# Asp, Phe and a Hinge of Loops: Designing a Minibinder for a DUF4833 Protein

A flat patch of mixed character is hard to bind. Greasy side chains must be covered without stranding the polar groups beside them, and charged groups need partners of opposite sign. The target here, a DUF4833 domain-containing protein from *Sphingobacterium*, poses this problem. Its site combines isoleucines and tyrosines with arginines, a histidine, an asparagine and exposed backbone. The binder is a 64-residue minibinder.

Target sequence: MKKLIFFVVITLTSLNIQAQDGYPKPTAKDILFYIQHNRGKNTFIYQPNYTSNLRLNDKEPIKISRQLFDQNGEIKPLTGIQRRYAYGIKTEKLSDNHYEITLVSYPSQKLYLKFDTQNKPFVETTIAGKYIRINNLFIYLKEGSTGINIEAEYILFYGTDKSGKHIYSKLIL

Starting binder sequence: MSNKEKLKKLLEQLITAFDLPVPPNDDIDTIIDDIEADIKEDYVEEKDKEVAKKIVKELKELKQ

The two are predicted to dock like this:
């Protein structure tokens, strides 16, 4: 696995790979970012929640859905359990088109929803002093942690730096 | 099996059925209400509906 991953990483850096190897790419459009983890193949998709005038809903600027691997990629709304305890977010409007976002499951890491110069929304953060415009997160659940002892070891943030170069950063938990 | 061990097992089943990367941290009444709402709104996948109903039933029995 690690030797194959190392070889794939060398090859993939020449191909600009942006995601965890072996996991499905979401098929939804206008994705801000998505979340996956190593205990399943489902994808949790975060999209801008527009009003009729291409403005975000200030109280709920992001809508969240899940794409179900075992259901041939069917997209469904989050359950209430998932929203309350795992994949839901808290938002705070900072100014027009600018929001602070936290995941309910990892609230210490602040994320920021903004609009770029082409008026496209995106989410960014800083991990250990390193900027990233986020494409997706991969939650690595600690091997051997199960049930009520389930525990994330780290989160990989995949995205781009300020020059548009593909990077990733690891948030140690 | 003690009530503490039964609760632990039920929460493990919940974590699996709802694909959670963290354990839910809330009182039992709130968790029951959330599962029941998910079943009522038809948010639970068909393969998990019977497990979700069983979890609710057994959580309610632990409170008695």
């Amino acid at each position: 696995m690690k030797k194959l991953i190392f070889f794939v990483v060398i090859t993939l850096t020449s191909l600009n790979i942006q995601a965890q190897d072996g996991y499905p790419k979401p098929t939804a459009k206008d994705i801000l970012f998505y979340i996956q983890h190593n205990r399943g193949k489902n994808t949790f998709i975060y999209q801008p929640n527009y009003t009729s005038n291409l403005r975000l809903n200030d109280k709920e600027p992001i809508k969240i859905s899940r794409q179900l691997f075992d259901q041939n990629g069917e997209i469904k709304p989050l359950t209430g359990i998932q929203r309350r305890y795992a994949y839901g977010i808290k938002t705070e409007k900072l100014s027009d088109n600018h929001y602070e976002i936290t995941l309910v499951s990892y609230p210490s890491q602040k994320l920021y929803l903004k609009f770029d110069t082409q008026n496209k929304p995106f989410v960014e953060t800083t991990i250990a002093g390193k900027y990233i415009r986020i494409n997706n997160l991969f939650i690595y659940l600690k091997e051997g942690s199960t049930g009520i002892n389930i525990e994330a070891e780290y989160i990989l943030f995949y995205g781009t730096d300020k020059s548009g170069k593909h990077i990733y950063s690891k948030l140690i938990l | 099996m003690s009530n503490k061990e039964k609760l632990k097992k039920l929460l493990e089943q919940l974590i699996t059925a709802f694909d959670l990367p963290v354990p839910p941290n809330d009182d039992i009444d709130t968790i029951i209400d959330d599962i029941e709402a998910d079943i009522k709104e038809d948010y639970v996948e068909e393969k998990d509906k019977e497990v979700a109903k069983k979890i609710v039933k057994e959580l309610k029995e632990l409170k008695q």

Everything below, structures and verdicts on binding alike, was computed from predicted models; nothing was measured.

On the target, Ile81, Ile148 and Ile150 offer nonpolar surface, Tyr85 and Tyr87 add aromatic rings, His37 and Asn42 can hydrogen-bond, and Arg66, Lys76 and Arg84 carry positive charge. The starting binder met them with a first helix (including Ile15 and Phe18), a connecting loop (Asp19 to Asp26), a second helix (including Asp34 and Asp38) and a following loop (Tyr43 and Glu45). This was the first parent sequence. A mutant replaced its parent only when predicted to bind better.

## Isoleucine 15 to aspartate with tyrosine 43 to tryptophan

Binding-wise, the double mutant was predicted to be badly impaired. In helix 1, Ile15 had packed against the target's Gly147, Ile148 and Ile150; Asp15 kept only Ile150 and hydrogen-bonded to the backbone of Gly147. In the loop, Trp43 kept the backbone hydrogen bond to Arg66 and the packing on Pro77, but lost Thr79. A charged side chain probably suits the isoleucines poorly, though the pair cannot be separated here.

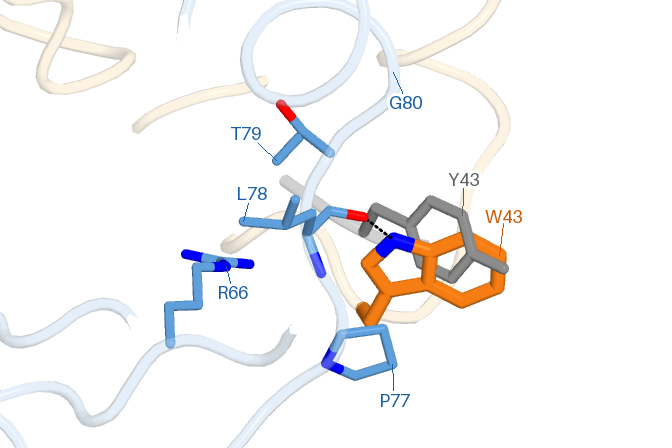
Close-up of the tyrosine 43 to tryptophan swap near the target's Arg66, Pro77 and Thr79, with the old side chain gray, the new one orange and target residues blue. Here and below, any dashes link polar atoms that lie close in one sampled model; some don't hold up in repeat predictions, and the text doesn't count them.

## Phenylalanine 18 to tyrosine with aspartate 19 to glycine

Introducing these two swaps was predicted to lower binding greatly. Phe18, at the end of helix 1, had packed on the target's Thr79 and Ile81, while the side chain of Asp19, next along, hydrogen-bonded to His37 and Asn42. The mutant could not be placed reliably at the site, so its new contacts are unknown. Glycine has no side chain to replace aspartate's hydrogen bonds, which may have contributed.

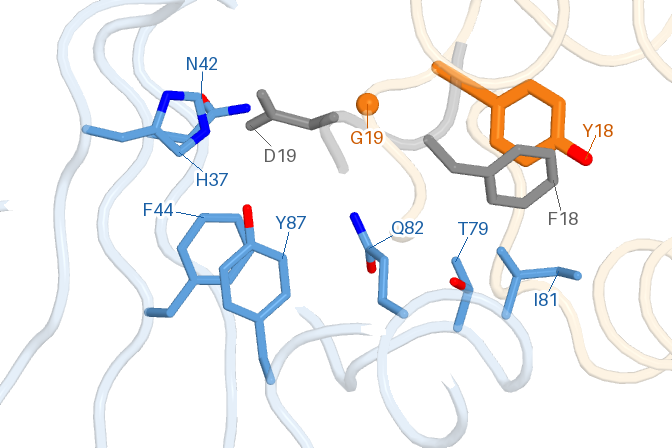
Close-up of phenylalanine 18 to tyrosine and aspartate 19 to glycine, laid onto the parent's pose, with target residues including His37, Asn42, Thr79 and Ile81.

## Aspartate 19 to glycine

Binding to the target was examined for this single mutant, and the computed result was a clear loss relative to the parent sequence, though a smaller one than for the preceding pair. Asp19's side-chain hydrogen bonds to the target's His37 and Asn42 disappeared. Gly19 made backbone hydrogen bonds to His37 and Tyr87, the latter already present in the parent. The likely cost was the lost polar side chain.

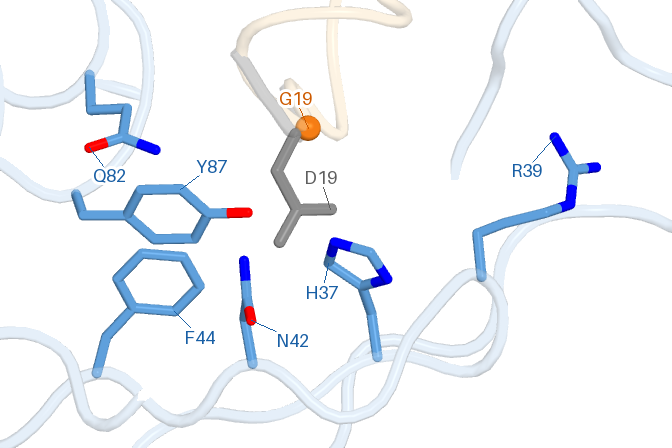
Close-up of aspartate 19 to glycine, with the target's His37, Asn42 and Tyr87 among the residues drawn.

## Lysine 8 to arginine with leucine 11 to arginine

If the binder took on both arginines, its engagement with the target would likely be severely impaired. Both positions lie on helix 1, and both parent side chains packed on the target's Ile148. So did both arginines, so the contact list does not explain the loss. One possibility is that a charge at position 11 suited nonpolar Ile148 less well than leucine did.

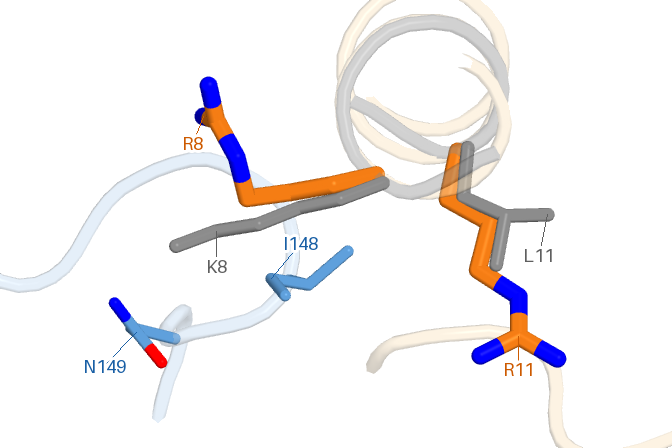
Close-up of lysine 8 to arginine and leucine 11 to arginine, beside the target's Ile148 and Asn149.

## Proline 21 to serine with tyrosine 43 to lysine

Binding-wise, this double mutant was predicted to be improved, and both swaps were carried forward. Pro21, in the connecting loop, had packed on the target's Ala86, Tyr87, Ile139 and Leu141; Ser21 kept only Tyr87. Lys43 retained the backbone hydrogen bond to Arg66 and the packing on Thr79, but not that on Pro77. Neighboring Val22 moved from Tyr106 onto Tyr85 and Ala86. These contacts do not account for the gain, since several were lost.

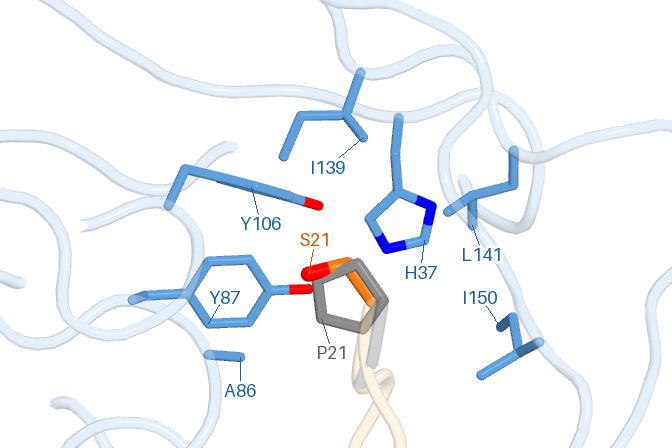
Close-up of proline 21 to serine, with the target's Ala86, Tyr87, Ile139 and Leu141 among the residues drawn.

## Aspartate 38 to phenylalanine with glutamate 45 to asparagine

Introducing this pair was predicted to lower binding greatly. On helix 2, Asp38's side chain had hydrogen-bonded to the backbone of the target's Gly80 and Ile81; Phe38 packed on Thr79 and Ile81 instead. In the loop, Glu45 had formed a salt bridge with Arg66 and packed on Leu68, whereas Asn45 made only slight contact with Lys76. Both swaps removed a negative charge, a plausible shared fault near these basic residues.

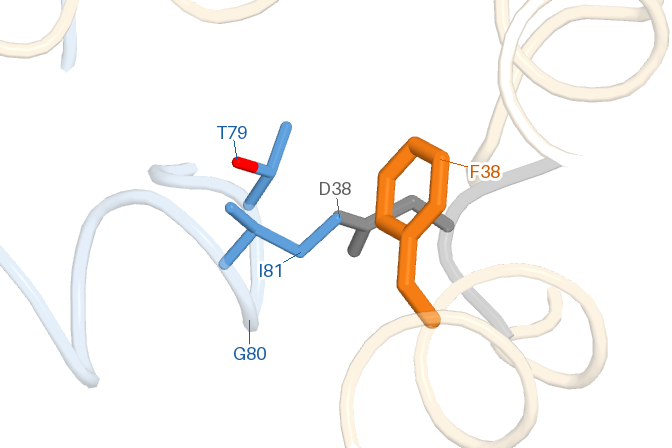
Close-up of aspartate 38 to phenylalanine, with the target's Thr79, Gly80 and Ile81.

## Lysine 43 to glutamine with glutamate 45 to tryptophan

Binding to the target was examined for this double mutant, and the computed result was a large loss relative to the parent sequence. Gln43 kept the contacts of Lys43, with Arg66 and Thr79 of the target. Trp45 packed on Leu68, Gln71 and Lys76 and hydrogen-bonded to Gln71, but could not keep Glu45's salt bridge with Arg66. Losing that charge may have outweighed the wider packing, although the swaps were not tested apart.

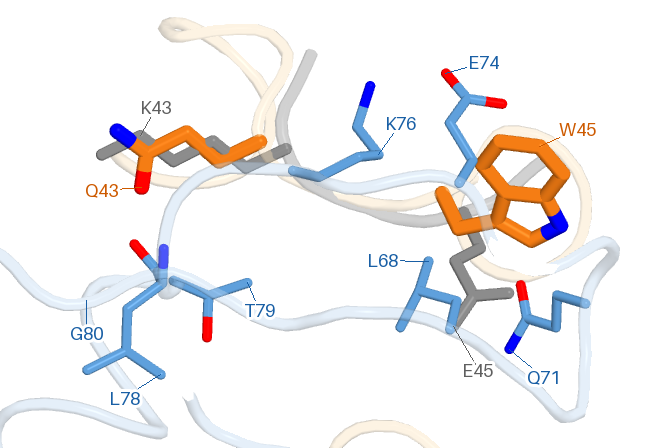
Close-up of lysine 43 to glutamine and glutamate 45 to tryptophan, with the target's Leu68, Gln71, Lys76 and Thr79 among the residues drawn.

## Valine 22 to glutamine with lysine 43 to glutamine

If the binder took on these two glutamines, its engagement with the target would likely be impaired, by a plain margin. Val22, in the connecting loop, had packed on the target's Tyr85, Ala86 and Ser105. Gln22 touched only Ser105, adding a hydrogen bond there. Gln43 again matched the contacts of Lys43. A polar side chain was perhaps a poorer cover for Tyr85 and Ala86, but the swap at 43 may also have contributed.

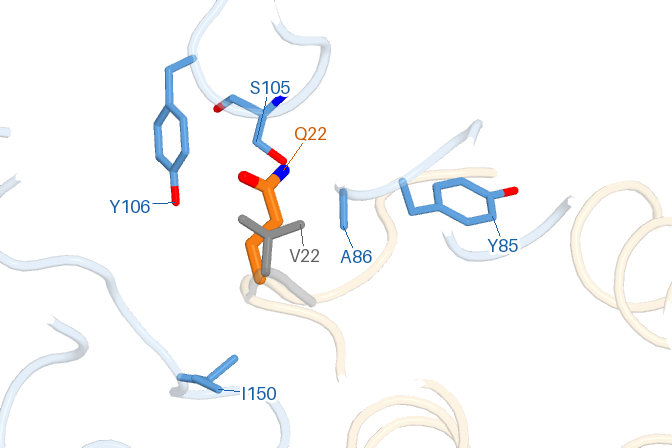
Close-up of valine 22 to glutamine, with the target's Tyr85, Ala86 and Ser105 among the residues drawn.

## Aspartate 33 to glutamate

Binding-wise, this mutant was predicted to be essentially unchanged, and the parent sequence was kept. Residue 33 is on helix 2 but had no steady contact with the target before or after the swap. Both side chains are negatively charged, so little difference would be expected.

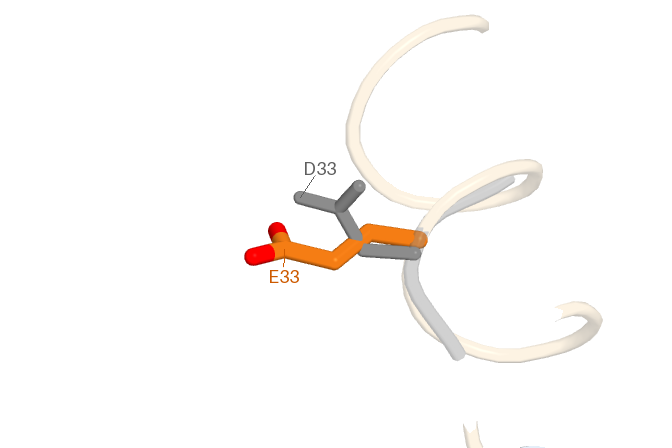
Close-up of aspartate 33 to glutamate, with no target residue close enough to be drawn.

## Glutamate 12 to glycine with valine 22 to proline

Introducing this pair was predicted to lower binding greatly. Glu12, on helix 1, had packed on the target's Gly147, and Val22 on Tyr85, Ala86 and Ser105. No trustworthy placement emerged for the mutant, so neither replacement's contacts can be described. Glycine removed the side chain at 12 entirely, which may have hurt, but proline 22 is an equally open suspect.

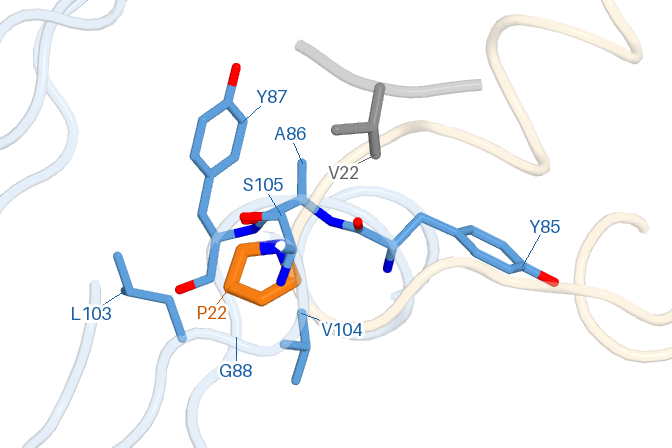
Close-up of valine 22 to proline, laid onto the parent's pose, with the target's Tyr85, Ala86 and Ser105 among the residues drawn.

## Serine 21 to proline

Binding to the target was examined for this mutant, and the computed result was parity with the parent sequence, which therefore kept serine. The swap restored the original proline while leaving Lys43 in place. Pro21 packed on the target's Ala86, Tyr87 and Leu141, where Ser21 had touched only Tyr87, yet the extra packing brought no predicted benefit. The comparison suggests that the earlier gain from the pair at 21 and 43 came mostly from lysine 43.

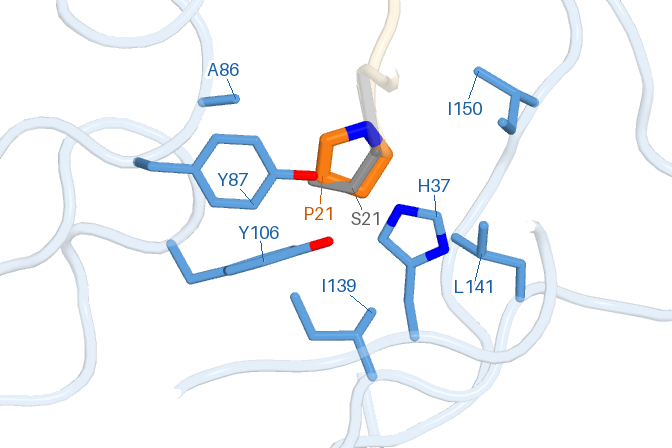
Close-up of serine 21 to proline, with the target's Ala86, Tyr87 and Leu141 among the residues drawn.

## Asparagine 25 to glycine

If the binder took on glycine 25, its engagement with the target would likely be enhanced, by a plain margin; the swap was carried forward. Position 25 lies in the connecting loop and had only a marginal contact with the target's Tyr85, before and after. Elsewhere, Leu14 gained packing on Ile81 and Ile31 on Tyr85, while Asp26 lost its hydrogen bond to Tyr85. This mixed exchange does not clearly explain the gain.

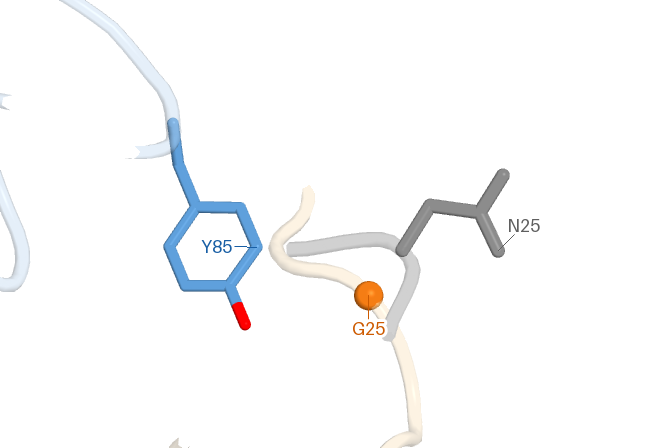
Close-up of asparagine 25 to glycine beside the target's Tyr85.

## Isoleucine 15 to glutamine with valine 22 to proline

Binding-wise, this double mutant was predicted to be badly impaired. Ile15 had packed on the target's Ile148 and Ile150; Gln15 kept only Ile150. Pro22 held on to Ala86 and Ser105 but lost Tyr85. Polar glutamine was probably a weaker match for the isoleucines, though proline 22 shares the blame.

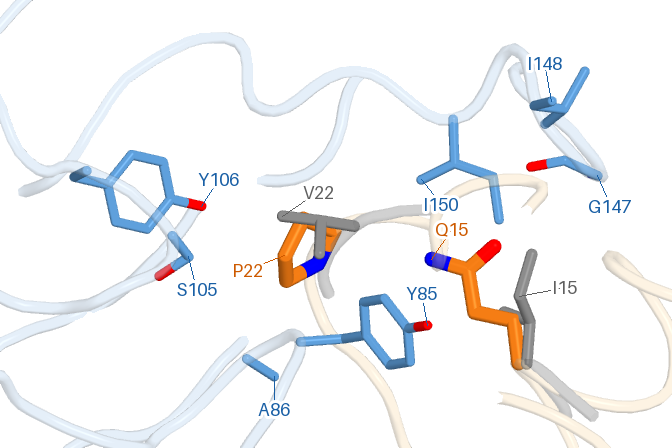
Close-up of isoleucine 15 to glutamine and valine 22 to proline, with the target's Tyr85, Ala86, Ile148 and Ile150 among the residues drawn.

## Lysine 8 to histidine with aspartate 19 to methionine

Introducing this pair was predicted to lower binding greatly. Lys8 had packed on the target's Ile148, and Asp19 had hydrogen-bonded to His37 and Asn42. The mutant's position on the target could not be modelled with confidence. Nonpolar methionine cannot replace aspartate's charge, a likely but unisolated cause.

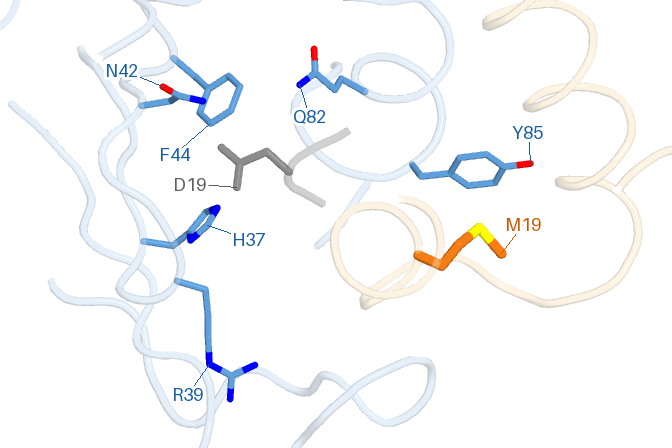
Close-up of aspartate 19 to methionine, laid onto the parent's pose, with the target's His37 and Asn42 among the residues drawn.

## Aspartate 19 to valine with leucine 20 to phenylalanine

Binding to the target was examined for this double mutant, and the computed result was a large loss relative to the parent sequence. Leu20 had packed on the target's Ile81 and Gln82, beside Asp19's hydrogen bonds to His37 and Asn42. Again the model gave no dependable placement. Valine, like methionine, lacks the polar group those partners had met; the bulkier phenylalanine may also have mattered.

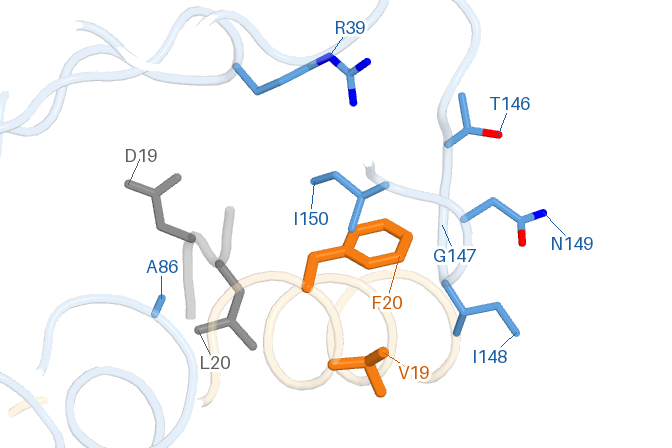
Close-up of aspartate 19 to valine and leucine 20 to phenylalanine, laid onto the parent's pose, with the target's Arg39, Ala86 and Ile148 among the residues drawn.

## Glutamate 12 to leucine

If the binder took on leucine 12, its engagement with the target would likely be impaired, by a plain margin. Glu12 had packed on the target's Gly147 and Ile148; Leu12 made only glancing contact with either. Asp42 also lost its backbone hydrogen bond to Lys76. The shorter reach of leucine may explain the weaker contact: being nonpolar was not enough.

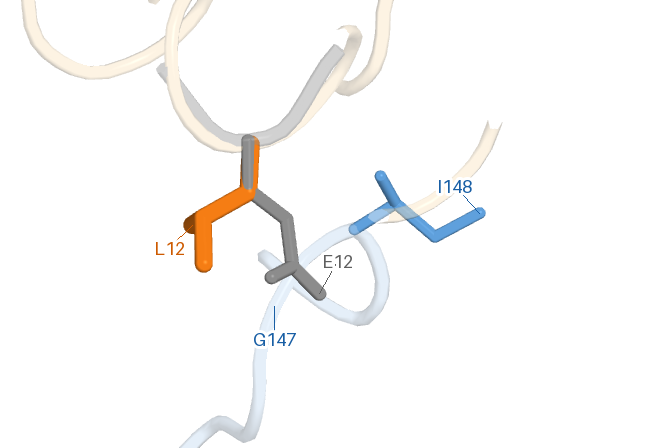
Close-up of glutamate 12 to leucine beside the target's Gly147 and Ile148.

## Phenylalanine 18 to leucine

Binding-wise, this single mutant was predicted to be badly impaired. Leu18 kept the backbone hydrogen bond to the target's Gln82 and packed on Ile81 and Gln82, but lost Thr79. Asp38 also lost its side-chain hydrogen bond to the backbone of Ile81. Leucine is smaller than phenylalanine and not aromatic, so it probably covered this patch less fully.

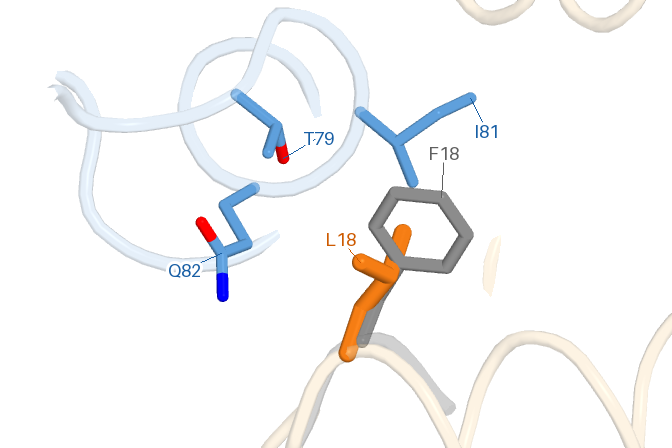
Close-up of phenylalanine 18 to leucine, with the target's Thr79, Ile81 and Gln82.

## Aspartate 19 to phenylalanine

Introducing phenylalanine 19 was predicted to lower binding greatly, this time with no second swap to share the cause. Asp19's hydrogen bonds to the target's His37 and Asn42 had no counterpart that could be modelled reliably. A large nonpolar ring probably cannot stand in for a small charged group among polar partners.

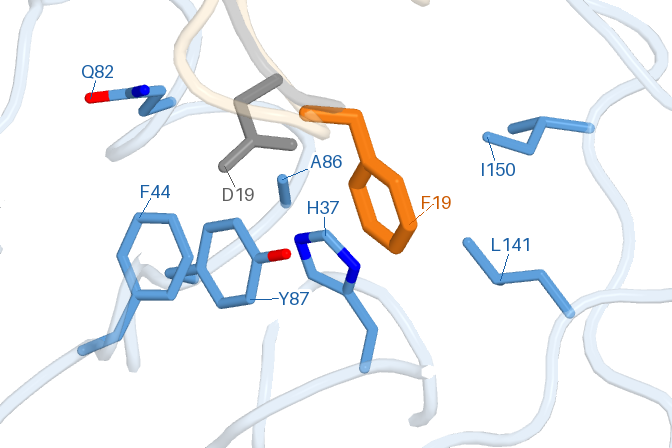
Close-up of aspartate 19 to phenylalanine, with the target's His37, Phe44 and Tyr87 among the residues drawn.

## Glycine 25 to serine with aspartate 38 to asparagine

Binding to the target was examined for this double mutant, and the computed result was a large loss relative to the parent sequence. Asn38 kept the side-chain hydrogen bonds to the backbone of the target's Gly80 and Ile81 and packed on both, though it lost Thr79. Ser25 still made only marginal contact with Tyr85. The contacts offer little explanation; the loss of Asp38's negative charge is one candidate.

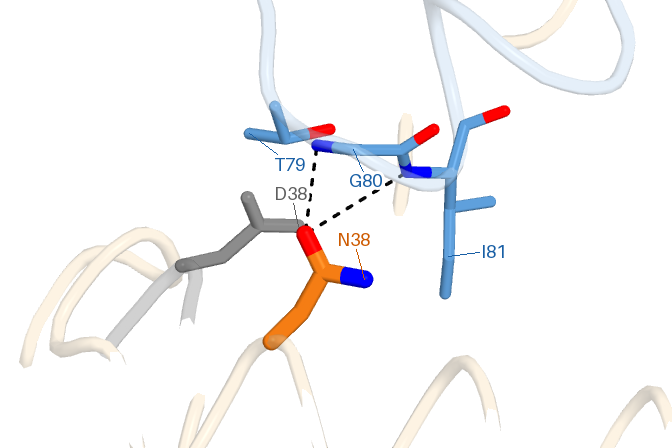
Close-up of aspartate 38 to asparagine, with the target's Thr79, Gly80 and Ile81.

## The best design

The best design carried three swaps from the start: proline 21 to serine, asparagine 25 to glycine and tyrosine 43 to lysine. It was predicted to bind far better than the starting sequence.

Best binder sequence: MSNKEKLKKLLEQLITAFDLSVPPGDDIDTIIDDIEADIKEDKVEEKDKEVAKKIVKELKELKQ

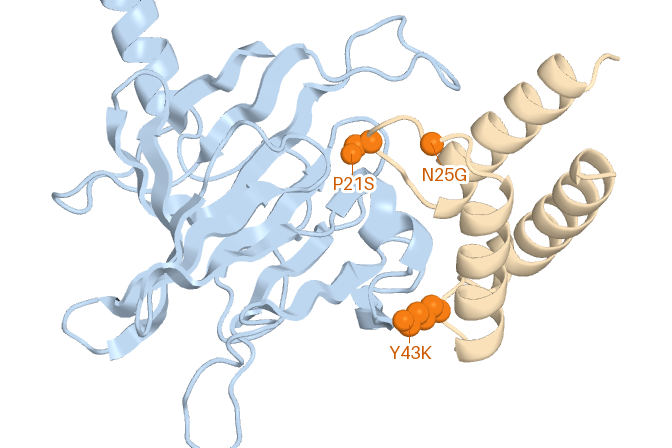
The whole complex, with the target pale blue, the binder pale orange and the side chains that differ from the start shown as orange spheres.

## What this target wants from a binder

The predictions favor an aspartate at position 19, facing the target's His37 and Asn42. Glycine there cost binding, and phenylalanine cost far more; valine and methionine also failed, but in pairs. They favor phenylalanine at 18, over Thr79 and Ile81: leucine alone was greatly worse, and tyrosine fared badly alongside glycine 19.

Other preferences are less certain. Ile15 appears suited to Ile148 and Ile150, and Val22 to Tyr85 and Ala86, but their replacements were tested only in pairs. The same caution applies to keeping acidic residues at 38 and 45, near Gly80 and Arg66. At 12, glutamate was preferred to leucine, so adding greasy surface is not a safe default.

Lysine at 43 and glycine at 25 were favored for reasons the contacts do not reveal. Position 21 tolerated serine or proline, and position 33, away from the target, accepted either acid. The predictions therefore favor guarding the Phe18–Asp19 pair first, avoiding charge or polarity against the isoleucines, and exploring the loops, where a useful swap need not add a contact.